The surface in question, on the YDG domain of Arabidopsis thaliana SUVH9 (a histone-lysine N-methyltransferase family member), spanned a loop, a helix and neighboring strands. It offered the nanobody binder aromatic and aliphatic side chains interspersed with charged ones.

Target sequence: GSIPGVQVGDIFFFRFELCVMGLHGHPQSGIDFLTGSLSSNGEPIATSVIVSGGYEDDDDQGDVIMYTGQGGQDRLGRQAEHQRLEGGNLAMERSMYYGIEVRVIRGLKYENEVSSRVYVYDGLFRIVDSWFDVGKSGFGVFKYRLER

Starting nanobody sequence: AVQLQASGGGFVQPGGSLRLSCAASGFTFRFGNMNWFRQAPGKEREFVSEINGRGGSTYYADSVKGRFTISRDNSKNTVYLQMNSLRAEDTATYYCAKLIGSRFLSNTIEYWGQGTQVTVSS

Folding the sequences together gives this model.
């Protein structure tokens, strides 16, 4: 859900600010979720995602996001195993099934001099579809379609 | 909700051909991996064929390779299984499925259609 005192378009310069504000509590992962022990039905529930890059091509206003799940990469960032439907990936699937909105925070690389990011809160999105996308490597990744 | 409806089964002589269809709705079809499985009486359900999203790569069980062809028509939200050179051991109920994950992973979410009966008998 939304966070009191935080509005769409608010800018944050550090990931820890997201945690303090309650926007995204996981210090490292792009998917923040309640574990099964913290959810009302014992299932993991995604609450926010950090999206790198930008908006999807087919929606110039950023109302649609194709989000890629986590896992299965080697040390060089190459997909070397199938992603598994566990942890954050399962949490995204469960939030989709139950119609639970997720907060979207966009990580934007700011110009030039430092590899630092700014983070922009972009509001609540619903996960409306998911699939397992197998690339030319033969290994699959989970994909989630999010719509404002 | 995901809905899958298989059709096109029937009786056929050994060596004959059938084409199965599976109409899909309730998800973004062009991205989805689509699968055919079959189950003979008294046996466990087994993998037959898979086609990746966007008209991608196809995969076949060894027992059907070279005889069966999976295809899809994204404009009709339909996946097909062309079955040629049918044998008695191909007799089974055939199911189409959407898998979120891999058939090799235990933690995969599975959406199943109703089956269509294929009977190969002289």
């Amino acid at each position: 859900g939304s966070i009191p005192g935080v509005q769409v378009g608010d800018i944050f310069f550090f990931r820890f600010e997201l945690c303090v504000m309650g926007l995204h509590g996981h210090p490292q992962s792009g998917i923040d979720f309640l574990t099964g022990s913290l959810s009302s039905n014992g299932e993991p529930i995604a609450t926010s995602v950090i999206v790198s890059g930008g908006y999807e091509d087919d929606d110039d206003q950023g109302d649609v996001i194709m989000y890629t799940g986590q896992g299965g990469q080697d040390r060089l960032g190459r997909q070397a195993e199938h992603q598994r439907l566990e942890g954050g990936n399962l949490a995204m699937e469960r939030s989709m099934y139950y119609g639970i909105e997720v907060r979207v925070i966009r990580g934007l690389k700011y110009e030039n001099e430092v590899s630092s990011r700014v983070y922009v809160y972009d509001g609540l999105f619903r996960i409306v579809d998911s699939w397992f996308d197998v690339g030319k490597s033969g290994f699959g990744v989970f994909k989630y379609r999010l719509e404002r | 909700a995901v809905q899958l409806q298989a059709s096109g089964g029937g009786f056929v002589q050994p060596g004959g051909s059938l084409r199965l269809s599976c109409a899909a709705s309730g998800f973004t079809f062009r991205f989805g991996n689509m699968n055919w499985f079959r189950q003979a009486p008294g046996k466990e359900r087994e993998f037959v064929s898979e086609i990746n999203g966007r008209g991608g790569s196809t995969y076949y069980a060894d027992s059907v390779k070279g005889r069966f062809t999976i295809s899809r028509d994204n404009s009709k939200n339909t996946v097909y299984l062309q079955m040629n050179s049918l044998r008695a051991e191909d007799t089974a109920t055939y199911y189409c499925a959407k898998l979120i994950g891999s058939r090799f992973l235990s933690n995969t979410i599975e959406y199943w259609g109703q089956g269509t009966q294929v009977t190969v008998s002289s």

All structures and binding outcomes here were predicted from modeled interfaces, not measured. Residues were numbered sequentially along each chain rather than by an antibody scheme. The starting nanobody could not be placed reliably on the target.

## Mutant 1: position 101

G to I at position 101, in CDR3, left predicted binding about unchanged. A branched hydrophobic residue replaced a flexible glycine, but neither version had a dependable pose from which to read contacts. The starting sequence remained the best design so far.

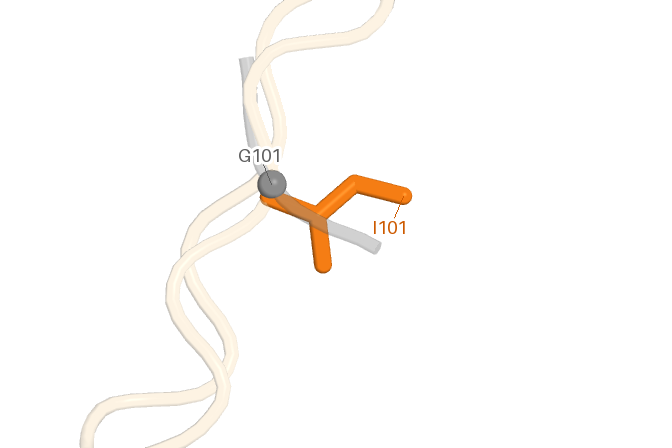
G to I at position 101, with the old binder laid onto the new pose, the old residue gray and the new orange; target residues, blue in close-ups, were too distant to draw. Only one of the repeated predictions is pictured each time, with dashes for its possible hydrogen bonds; a bond that most other predictions lack is treated as absent in the text.

## Mutant 2: positions 28 and 52

T to V at position 28 in CDR1, with N to K at position 52 in CDR2, was disfavored by the calculation. One mutation removed a hydroxyl and the other added a positive charge. With the placement still uncertain, neither could be singled out, and both were dropped.

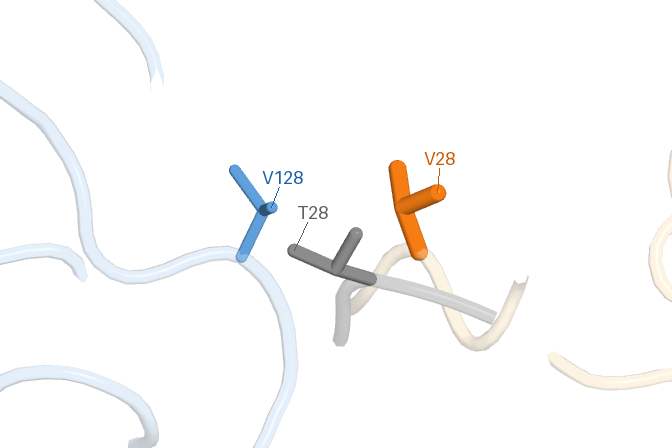
T to V at position 28 near target V128, with the old binder laid onto the new pose.

## Mutant 3: position 52

With N to V at position 52 alone, the nanobody was predicted to bind more weakly than the starting design. Trading a polar amide for a small hydrophobic branch produced no trustworthy contacts to explain the loss, and N52 stayed.

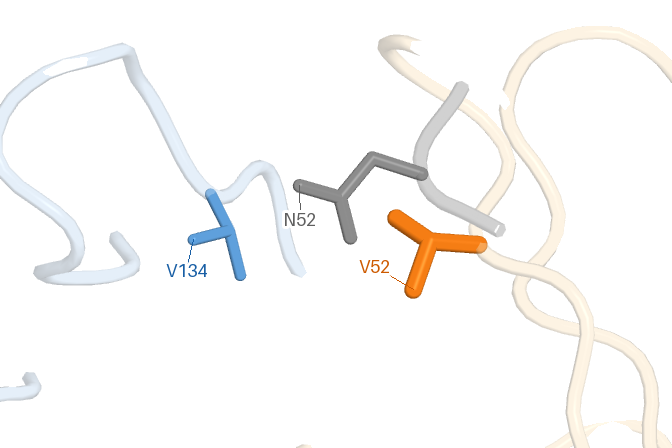
N to V at position 52, shown with target V134.

## Mutant 4: positions 105 and 109

L to E at position 105 and I to N at position 109 together weakened predicted binding and were not kept. Both made hydrophobic CDR3 residues polar. The loop may have lost surface that it could bury against the target, although no reliable pose supported that inference.

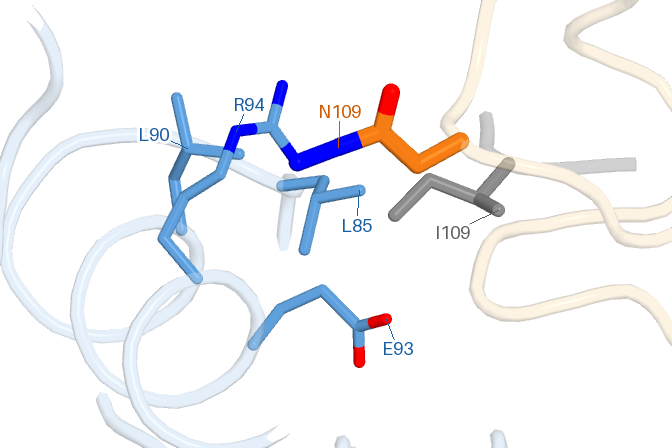
I to N at position 109, with target L85, L90, E93 and R94.

## Mutant 5: positions 100, 101 and 107

I to M at position 100, G to W at position 101 and N to L at position 107 were, as a set, probably disfavored by the calculation. The extra hydrophobic bulk in CDR3 did not settle the nanobody on the target, and the starting design was retained.

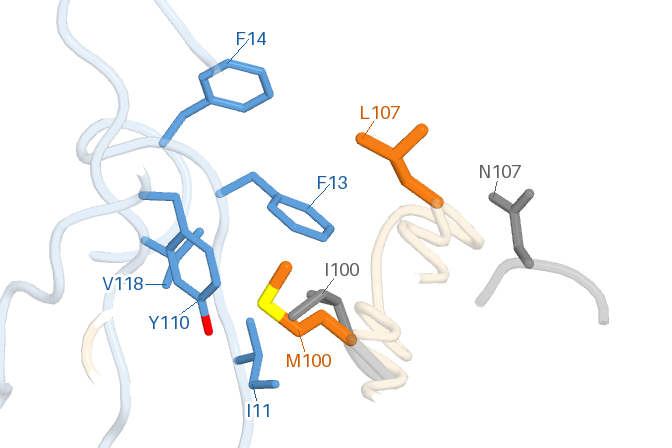
I to M at position 100 and N to L at position 107, with target I11, F13, F14, Y110 and V118 and the old binder overlaid on the new pose.

## Mutant 6: position 31

F to Y at position 31, in CDR1, gave a mutant predicted to bind more weakly. The only addition was a hydroxyl on the aromatic ring, and the pose was too uncertain to show why it hurt. The best design so far was unchanged.

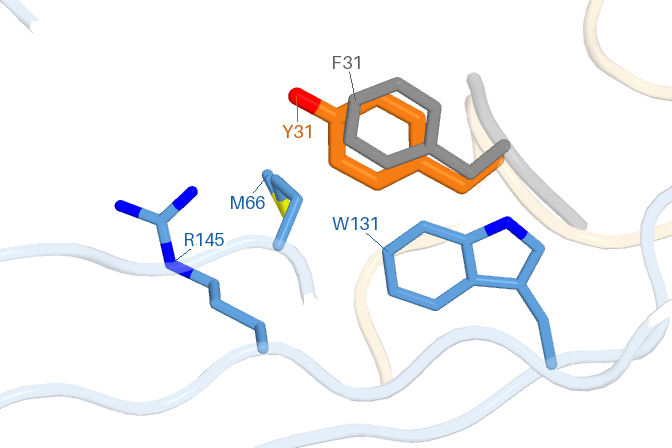
F to Y at position 31, with target M66, W131 and R145.

## Mutant 7: positions 33, 99 and 107

N to W at position 33, L to Y at position 99 and N to Y at position 107 were jointly disfavored by the calculation and discarded. Large rings in CDR1 and CDR3 might have crowded the loops, but there was no credible placement against which to check this.

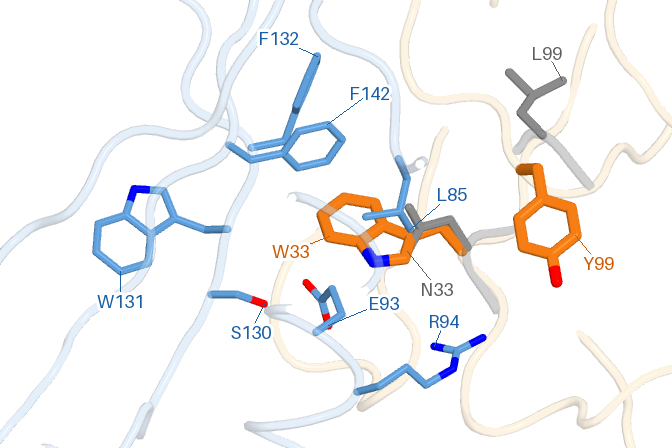
N to W at position 33 and L to Y at position 99, with target residues including E93, W131 and F132 and the old binder overlaid on the new pose.

## Mutant 8: position 107

After N to G at position 107, predicted binding was weaker, so N107 remained. Glycine removed the amide and allowed the CDR3 backbone more freedom. Either could have been costly, and the unresolved pose did not distinguish them.

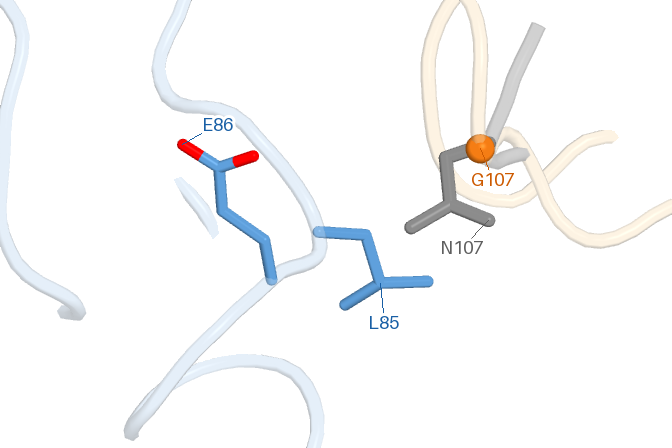
N to G at position 107, with target L85 and E86.

## Mutant 9: positions 33, 52 and 104

The mutant carrying N to T at position 33, N to K at position 52 and F to Y at position 104 was predicted to bind more weakly and was set aside. No dependable contacts emerged. Binder K52 had now appeared in two disfavored mutants, but never alone, so its own effect was unknown.

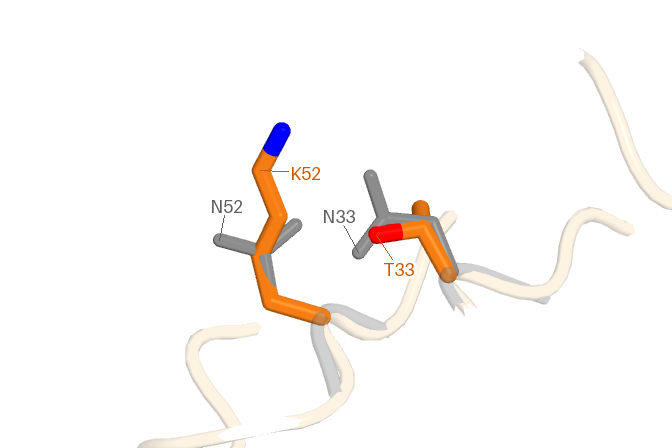
N to T at position 33 and N to K at position 52, with the old binder laid onto the new pose and no target residue near enough to draw.

## Mutant 10: positions 31 and 54

Pairing F to Y at position 31 with R to G at position 54 was disfavored by the calculation. Removing the long, positive CDR2 side chain did not rescue the tyrosine mutant or define its pose, and the pair was dropped.

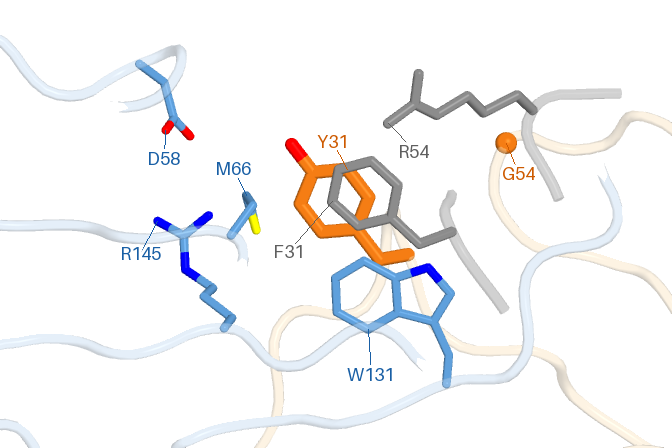
F to Y at position 31 and R to G at position 54, with target D58, M66, W131 and R145.

## Mutant 11: positions 31, 52 and 107

F to Y at position 31, N to Q at position 52 and N to D at position 107 led to weaker predicted binding. The tyrosine came here with a longer amide in CDR2 and a negative charge in CDR3. Placement remained doubtful, leaving the result unexplained, and the starting sequence was still the best design so far.

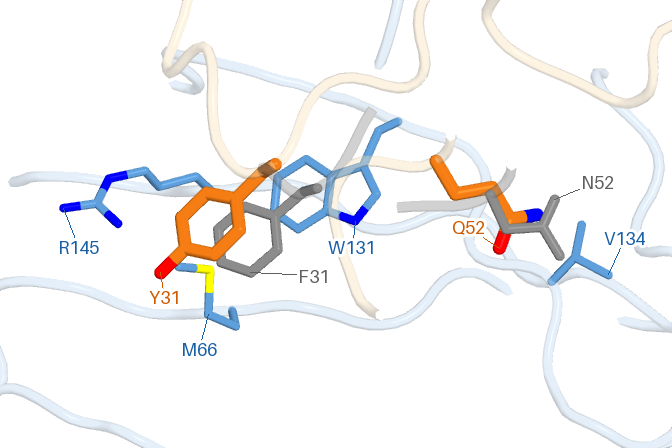
F to Y at position 31 and N to Q at position 52, with target M66, W131, V134 and R145.

## Mutant 12: positions 31, 32 and 100

With F to Y at position 31, G to N at position 32 and I to V at position 100, the nanobody was predicted to bind far more tightly. It now adopted a credible pose against the target's strands. Binder Y31 rested on target M66 and W131, binder N32 hydrogen-bonded to target D129, and binder V100 nestled against target S130, W131 and F142.

CDR1 and CDR3 thus both met the large ring of target W131, plausibly burying a hydrophobic patch while the new amide satisfied a nearby acid. Since the tyrosine alone had been disfavored, the gain apparently required one or both of the other mutations. All three were carried forward.

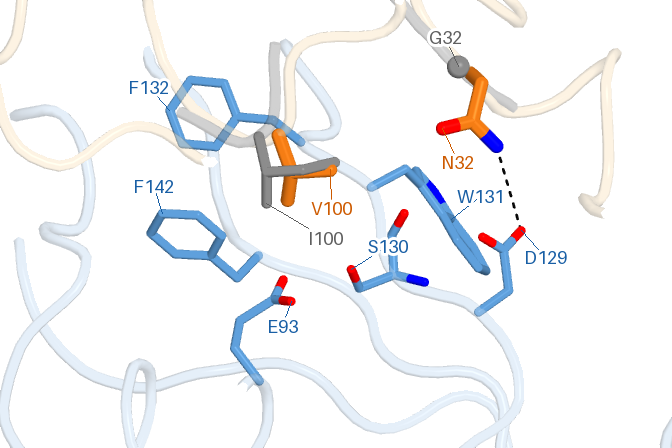
I to V at position 100 and G to N at position 32, with target residues including D129, S130, W131 and F142.

## Mutant 13: positions 101 and 105

G to M at position 101 plus L to Q at position 105 was strongly disfavored by the calculation relative to mutant 12. Beforehand, binder G101 had just grazed target F132 and F142, and binder L105 had leaned on target H82. Afterward, the nanobody could no longer be placed reliably.

Methionine may have lacked room beside the target's rings, or glutamine may have been a poor substitute for leucine against the histidine. The two effects were not separated, and neither mutation was kept.

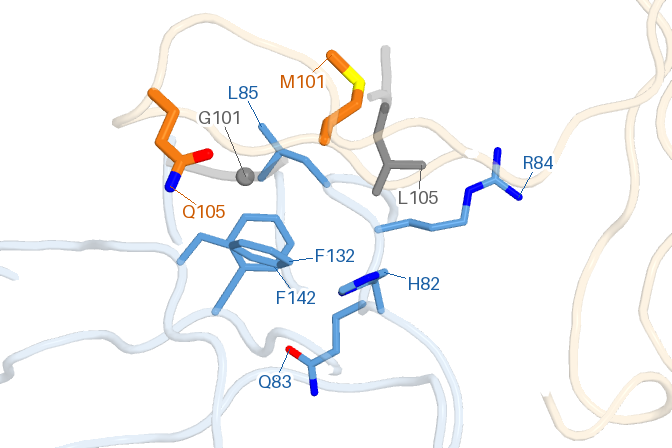
G to M at position 101 and L to Q at position 105, with target residues including H82, F132 and F142.

## Mutant 14: position 100

V to I at position 100, which restored the starting residue, made predicted binding weaker. Valine had contacted target S130, W131 and F142, whereas isoleucine retained only F142. Binder N107 gained packing against target L85, but the hydrogen bond from binder N32 to target D129 disappeared, as did a salt bridge from binder R54 to target D57.

This reversal isolated valine as a contributor to mutant 12, which remained the best design so far. One extra carbon seemed enough to disturb a close fit and shift contacts in the other loops.

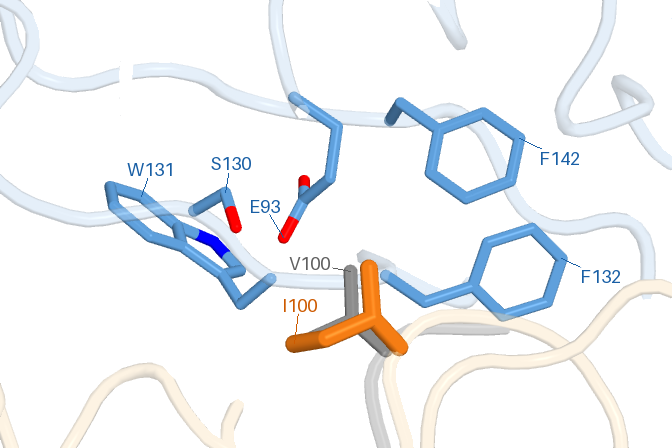
V to I at position 100, with target E93, S130, W131, F132 and F142.

## Mutant 15: positions 52 and 108

N to Q at position 52 and T to F at position 108 were together favored by the calculation, and both were adopted. Binder N52 had only brushed target V134, while the longer Q52 packed against it. Position 108 made only glancing contact with target L85 as either residue, although neighboring binder N107 now pressed against that leucine.

Glutamine's reach offered one explanation, and an adjustment of CDR3 around the phenylalanine offered another. Neither mutation was tested alone.

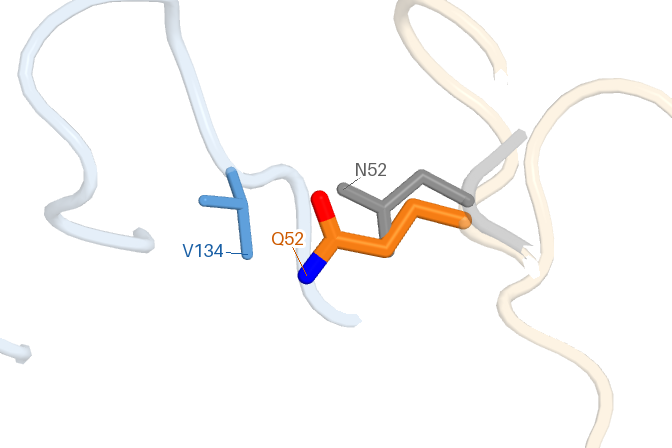
N to Q at position 52, shown with target V134.

## Mutant 16: position 107

N to D at position 107 yielded a nanobody predicted to bind slightly more tightly than mutant 15, and it was kept. Aspartate, similar in shape to asparagine, preserved both the packing against target L85 and the hydrogen bond to its backbone. It added packing and a salt bridge with target R84, while binder Y111 gained contact with target Y97.

Charge pairing probably supplied the small benefit. Binder Q52 and D107 had both been present in the disfavored mutant 11, suggesting that their value depended on the rest of the interface being in place.

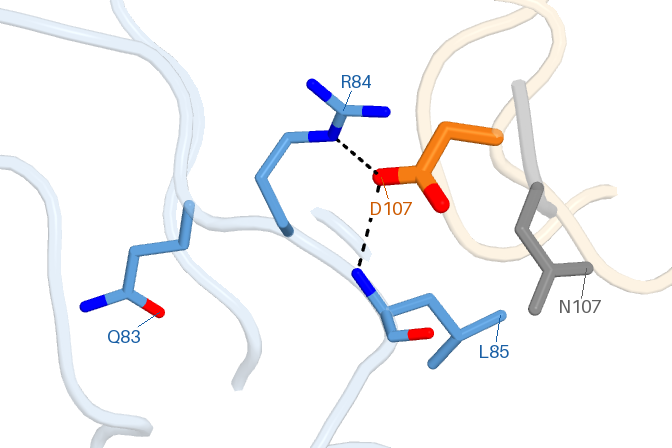
N to D at position 107, with target Q83, R84 and L85.

## The resulting design and the target's preferences

Mutant 16 was the best design overall, predicted to bind far more tightly than the start, with moderate confidence in its modeled interface. It differed from the start in carrying Y31, N32, Q52, V100, D107 and F108.

Final sequence: AVQLQASGGGFVQPGGSLRLSCAASGFTFRYNNMNWFRQAPGKEREFVSEIQGRGGSTYYADSVKGRFTISRDNSKNTVYLQMNSLRAEDTATYYCAKLVGSRFLSDFIEYWGQGTQVTVSS

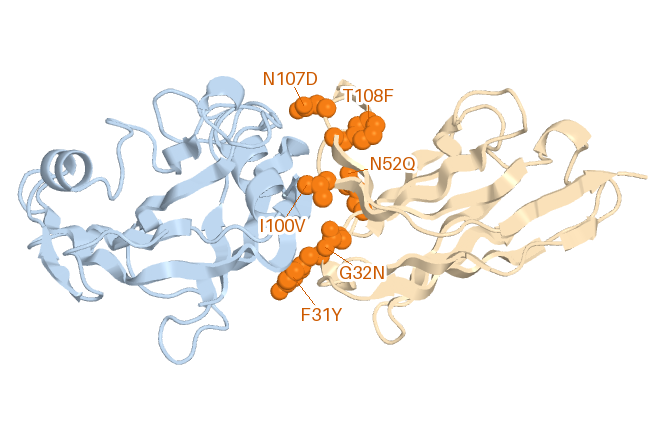
The whole final complex, with the target pale blue, the binder pale orange and side chains differing from the start as orange spheres.

On the target's strands, the predictions favored closely fitted packing: a compact valine at binder position 100 against target W131 and F142, accompanied by aromatic Y31 against target M66 and W131. Binder Q52 reached target V134, and binder S102 lay against target F132. Polar partners surrounded this patch. Target D129 formed hydrogen bonds with binder T28 and a salt bridge with binder K98, target D133 paired with binder R54, and binder N33 bonded to the backbone of target F132. Binder N32 arrived with the largest gain, but its hydrogen bond was not among the final contacts.

On the target's loop and helix, the predictions slightly favored an acid at binder position 107, opposite target R84. The favored design also retained hydrophobic L105 against target H82, hydrophobic I109 against target L85 and E93, and aromatic Y111 against target E93 and Y97.

The calculation argued against isoleucine at binder position 100 once the pose was established, and against valine at 52 or glycine at 107 in the starting design. It also disfavored combinations that made binder L105 polar or introduced several large rings at once. Y31, Q52 and D107 each appeared in both favored and disfavored mutants, so the predictions supported them as parts of a combination rather than as independent improvements.